# Substitutions in a nanobody against a bacterial VWFA domain-containing protein

The target was a bacterial VWFA domain-containing protein.

Target sequence: MSFLNLALTKDFIFVLSDGQITENEQAIRTHFKKFYVSPNGFLVGITGFHKISEEILVQLHYQPQLMPLEAQEFLLSALLRYKDKRYGLTKKVAYNAVIAFFNNGQPQARTYHMEEGKLSTMDYLGSSLISFPPDDIDFDPNKLISTYLKDGQSLLPKIQLLQRNALYRIAESSKTVNKTVFQEVIKKETQP

Starting nanobody, numbered sequentially along the chain: EVQLQASGGGFVQPGGSLRLSCAASGYILSSNVMGWFRQAPGKEREFVSAIRWQYGLKTYYADSVKGRFTISRDNSKNTVYLQMNSLRAEDTATYYCAPASTYRLTSKIEKYDYWGQGTQVTVSS

Every structure and binding outcome described here was computed, and none was measured.

## Round 1: S31R and S101P

Together, S31R in CDR1 and S101P in CDR3 sharply decreased predicted affinity. Binder Ser31 had hydrogen-bonded to target Lys143, and binder Ser101 had paired backbone to backbone with target Asp140. The variant had no reliable pose. Arginine might repel the lysine, and proline lacks a backbone NH, but neither substitution could be blamed individually.

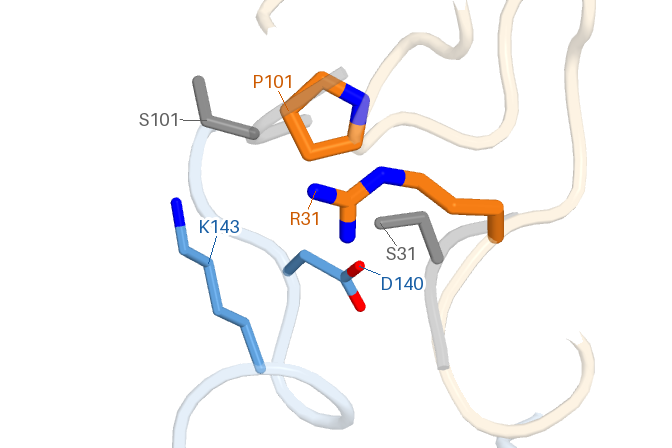
S31R and S101P near target Asp140 and Lys143, with old side chains gray, new ones orange and target residues blue. Each close-up shows one of several predicted models, with close polar atoms joined by dashes; the description keeps to bonds found in a majority of the models.

## Round 2: I28V

I28V, in CDR1, left predicted affinity essentially unchanged. Isoleucine had grazed target Lys150, while the shorter valine brushed target Ser127, Ser128 and Leu129. Neither packed firmly, which may explain why losing a carbon mattered little. The starting design remained the incumbent.

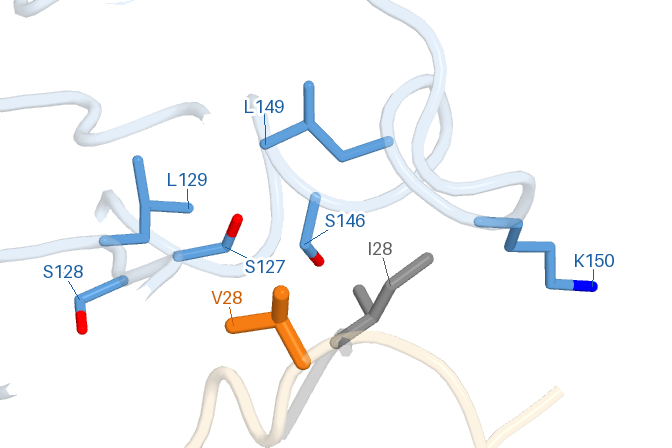
I28V with target Ser127, Ser128, Leu129 and Lys150.

## Round 3: G26T

With G26T in CDR1, predicted affinity held steady. Neither glycine nor threonine made lasting contact with the target. Neighboring binder Tyr27 stopped packing against target Ser127, apparently at little cost, and the substitution was not kept.

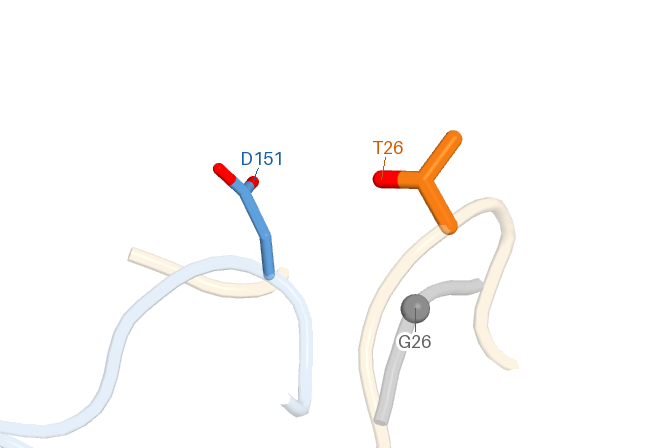
G26T near target Asp151.

## Round 4: Y27F

Y27F made no appreciable difference to predicted affinity and was set aside. The CDR1 tyrosine had rested against target Ser127, Ser128 and Leu149, whereas phenylalanine retained only Leu149. Binder Ser31 also lost its hydrogen bond to target Lys143. Both that bond and the tyrosine hydroxyl therefore seemed dispensable.

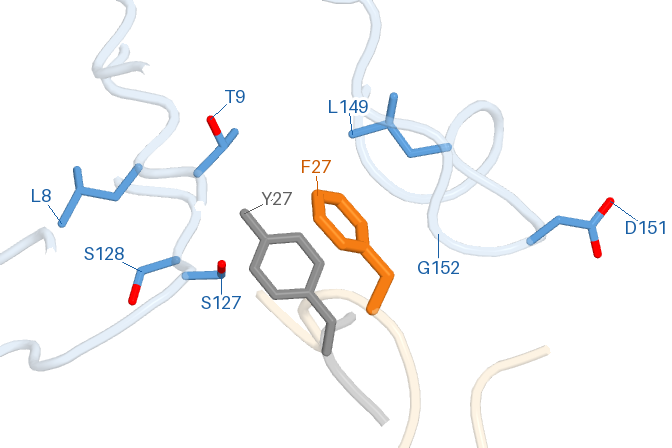
Y27F with target Ser127, Ser128 and Leu149.

## Round 5: T102G

After T102G in CDR3, predicted affinity stayed about level. Threonine had packed against target Asp138 and hydrogen-bonded to its side chain and backbone; glycine only skimmed target Asp138, Phe139 and Asp140. The lost contacts would have suggested a penalty, so they did not explain the result. The incumbent kept Thr102.

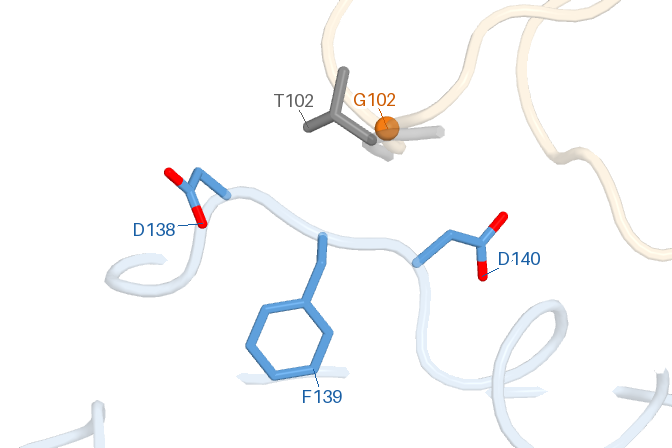
T102G beside target Asp138, Phe139 and Asp140.

## Round 6: G26L

G26L had little effect on predicted affinity and was not adopted. Like glycine and threonine, leucine found no stable partner on the target, and binder Tyr27 again came away from target Ser127. A side chain here apparently had little to grip.

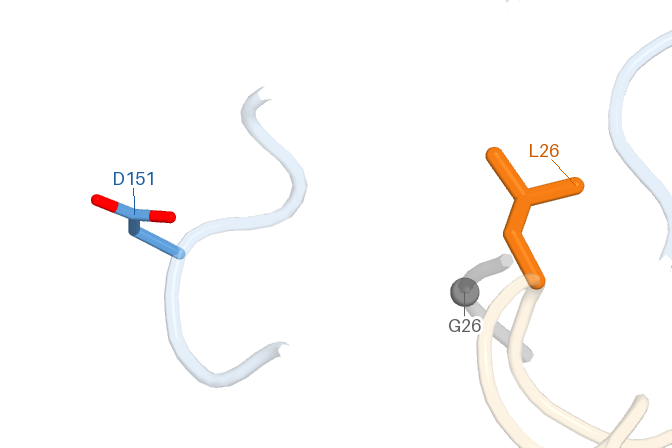
G26L near target Asp151.

## Round 7: I28Q and K111H

Predicted affinity decreased when I28Q in CDR1 was combined with K111H in CDR3. Binder Ile28 had only lightly touched target Lys150, but binder Lys111 had formed a salt bridge with target Asp138. Mostly uncharged histidine would be a poor replacement in that bridge. However, the variant could not be placed confidently, and the paired substitutions left the cause open.

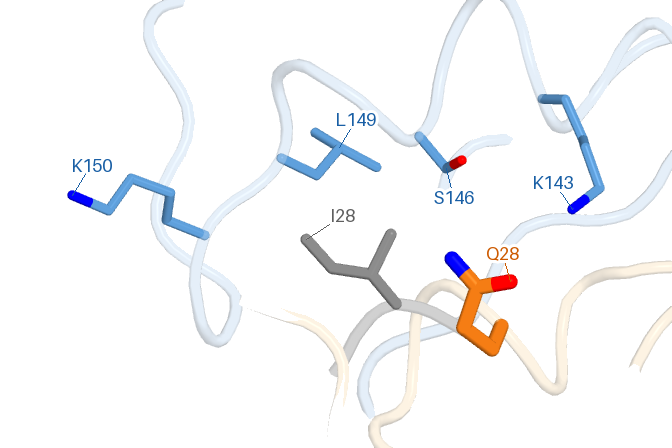
I28Q, with the variant laid onto the earlier design's pose, near target Lys143, Ser146, Leu149 and Lys150.

## Round 8: A100V

A100V, in CDR3, decreased predicted affinity. Alanine had made only glancing contact with target Lys143, and the valine variant yielded no dependable pose. Such a slight contact did not explain the loss; the branched side chain may have disturbed the loop's own shape.

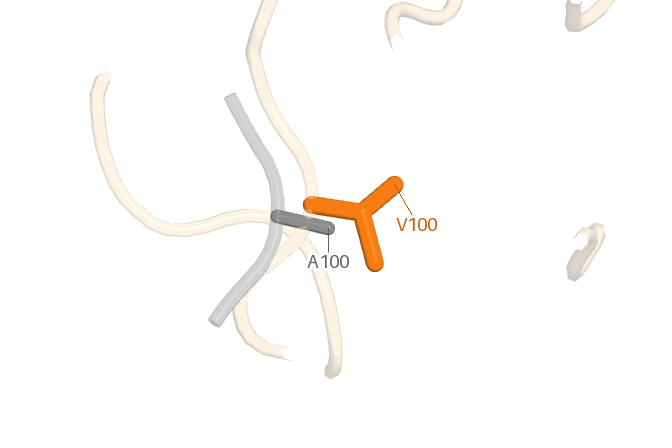
A100V, with no target residue close enough to be drawn.

## Round 9: A100I

Predicted affinity also decreased with A100I. Alanine's light touch on target Lys143 again gave way to an uncertain pose. Isoleucine and valine both branch next to the backbone, suggesting that this position had little room for such bulk. The starting design was still the incumbent.

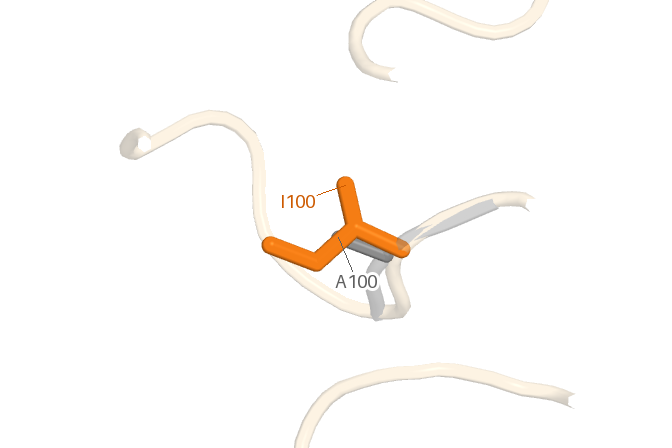
A100I, with no target residue near enough to be shown.

## Round 10: Y103R

Y103R, in CDR3, increased predicted affinity, and the variant became the incumbent. Tyrosine had packed on target Pro133 and Ile137 and hydrogen-bonded to the backbone of target Pro134. Arginine kept the Pro133 and Pro134 contacts and also lay against target Asp135, Asp138, Phe139 and Asp140. It added hydrogen bonds to the backbones of target Asp135 and Ile137, and its own backbone paired with that of Asp138.

A long, positive hydrogen-bond donor plausibly suited this acidic loop and its backbone carbonyls. That seemed to outweigh the loss of binder Tyr27's packing on target Ser127 and binder Thr102's bond to the target Asp138 backbone.

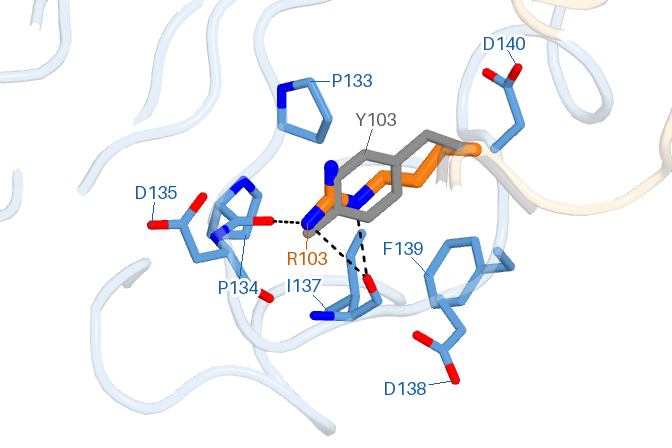
Y103R with the target loop residues Pro133, Pro134, Asp135, Ile137, Asp138, Phe139 and Asp140.

## Round 11: S101E

Made on the Y103R incumbent, S101E decreased predicted affinity and was dropped. In this background, serine and glutamate alike only grazed target Phe139, Asp140 and Lys143. The contacts offered no explanation for the decrease.

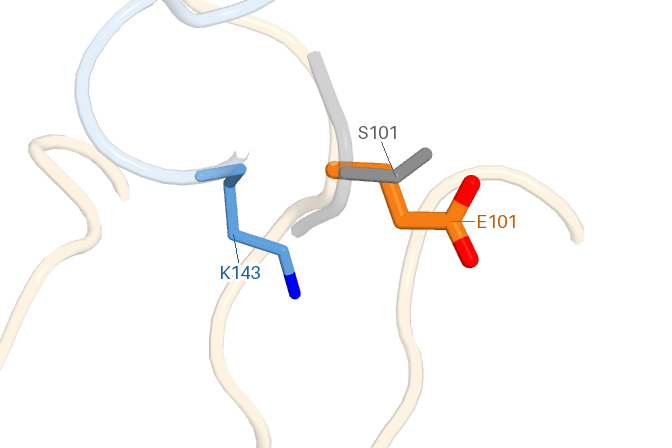
S101E near target Lys143.

## Round 12: Y55K

Y55K, in CDR2, brought a decrease in predicted affinity. Tyrosine had packed on target Pro133 and hydrogen-bonded through its backbone to target His113. Lysine instead lay against target Asn96 and Phe132 and formed a salt bridge with target Asp135. Binder Tyr27 also gained packing on target Ser127 and Leu149, and binder Ser30 bonded to the target Leu129 backbone.

These gains were not enough, and Tyr55 stayed. An aromatic ring against proline may have been worth more than a salt bridge competing with water.

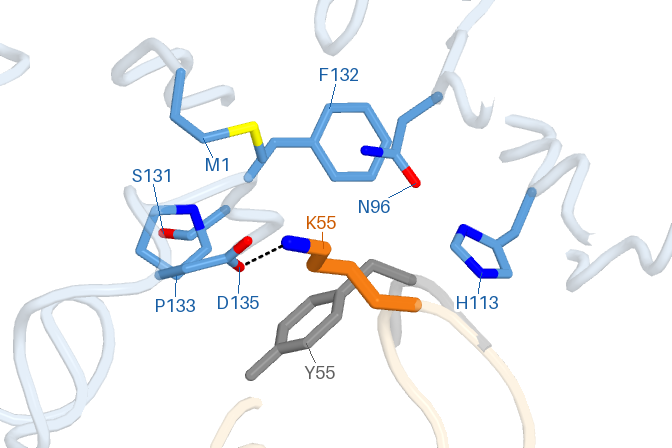
Y55K with target Asn96, His113, Phe132, Pro133 and Asp135.

## Round 13: Q54R

Predicted affinity decreased steeply with Q54R in CDR2. Glutamine had hydrogen-bonded to the backbones of target Leu129 and Ser131 while packing on Ile130 in the same strand. No convincing pose emerged with arginine. An amide can both donate and accept hydrogen bonds, so the longer, donor-only side chain probably could not reproduce that fit.

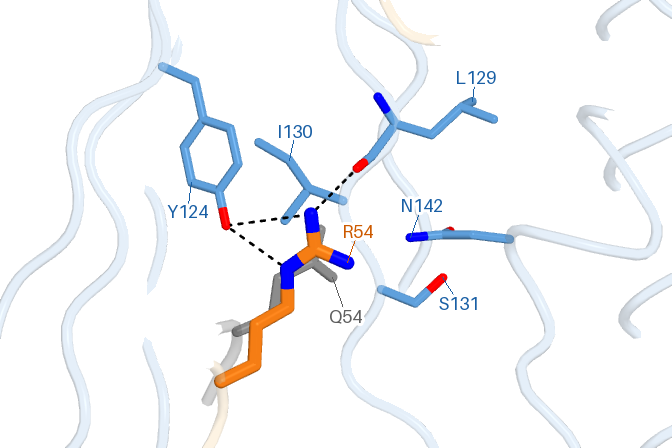
Q54R beside target Leu129, Ile130 and Ser131.

## Round 14: N32H and Y114E

The pairing of N32H in CDR1 with Y114E in CDR3 increased predicted affinity, and both joined Y103R in the incumbent. Binder Asn32 had bonded through its backbone to target Asp140. Histidine kept that bond, added side-chain bonds to Asp140 and the target Ser131 backbone, and packed on both residues and target Asn142. Binder Tyr114 had scarcely reached target Lys143, whereas glutamate packed against it and formed a salt bridge.

Elsewhere, binder Ser30 and Gln54 gained packing on target Leu129 and Tyr124, respectively, and binder Thr102 recovered its bond to the target Asp138 backbone. A polar ring bridging strand and loop could have helped, as could a complementary charge, but their contributions were not separated.

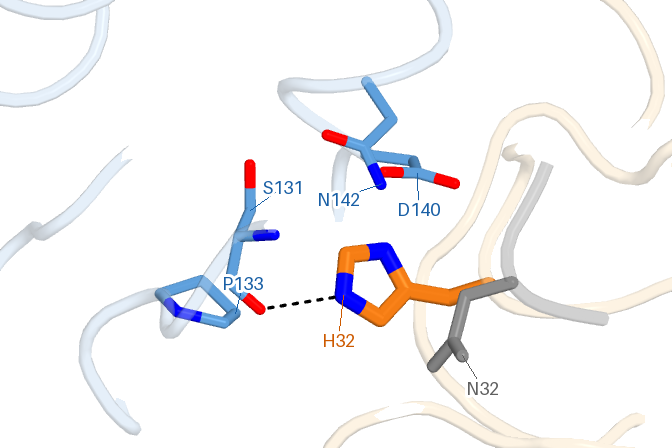
N32H among target Ser131, Pro133, Asp140 and Asn142.

## Round 15: S101Y

S101Y caused a large decrease in predicted affinity and was discarded. Tyrosine preserved serine's backbone pairing with target Asp140 and added packing on target Lys143, while binder Ile28 gained contact with target Ser128. However, binder His32 lost its packing on target Asn142, binder Arg103 its packing on target Asp140, and binder Tyr55 its backbone bond to target His113. The bulky ring may have unsettled its neighbors, although the contacts did not clearly account for so large a drop.

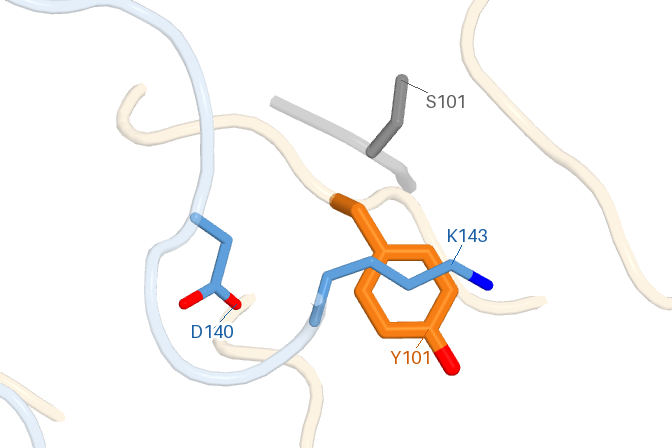
S101Y beside target Asp140 and Lys143.

## Round 16: S101E

On the incumbent now carrying N32H and Y114E, S101E increased predicted affinity and was kept. Glutamate retained serine's backbone pairing with target Asp140 without gaining a contact of its own. Binder framework residues Val2, Leu4 and Ala24, however, now packed on target Tyr148.

The His32 and Tyr55 contacts lost in round 15 were lost here too, so they alone could not explain that round's decrease. The new hydrophobic packing may have driven this gain, though how glutamate encouraged it was unclear. The contrast with round 11 suggested that this substitution's value depended on the surrounding sequence.

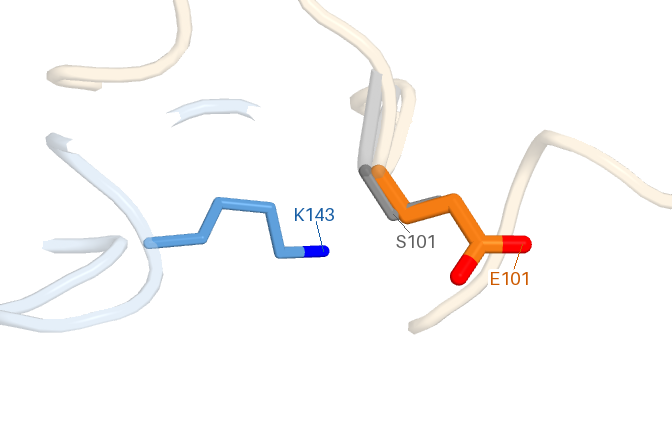
S101E with target Lys143.

## The final design

The best design carried N32H, S101E, Y103R and Y114E. Its predicted affinity was far higher than the starting design's, and its interface was modelled with moderate confidence.

Final sequence: EVQLQASGGGFVQPGGSLRLSCAASGYILSSHVMGWFRQAPGKEREFVSAIRWQYGLKTYYADSVKGRFTISRDNSKNTVYLQMNSLRAEDTATYYCAPAETRRLTSKIEKYDEWGQGTQVTVSS

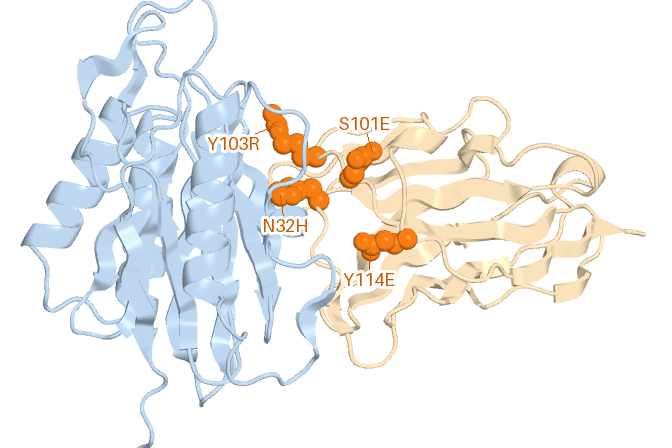
The final complex, with the target pale blue, the binder pale orange and side chains that differ from the start as orange spheres.

## What this target wants from a binder

Along the target's acidic loop from Pro133 to Asp140, the predictions favored positive hydrogen-bond donors. Binder Arg103 had the clearest support, and binder Arg104 also bonded to the loop's backbone and formed a salt bridge with target Asp138. Target Lys143 took the opposite charge, pairing with binder Asp113 and Glu114.

At the target strand from Leu129 to Phe132, the models favored an amide at binder position 54, an aromatic ring at 55 and histidine at 32, although His32 and Glu114 were only tested together. Target Tyr148 gathered hydrophobic binder residues Val2, Leu4, Ala24, Tyr27 and Leu29 in the final model. Binder position 101 supplied a backbone bond to target Asp140, with glutamate preferred only once His32 and Glu114 were present.

The predictions argued against valine or isoleucine at binder position 100, tyrosine at 101, arginine at 54 and lysine at 55, as well as the pairs S31R with S101P and I28Q with K111H. The single substitutions tried at 26, 27, 28 and 102 made little difference. Positive charge was favored only where it fitted, and a new salt bridge did not guarantee higher predicted affinity.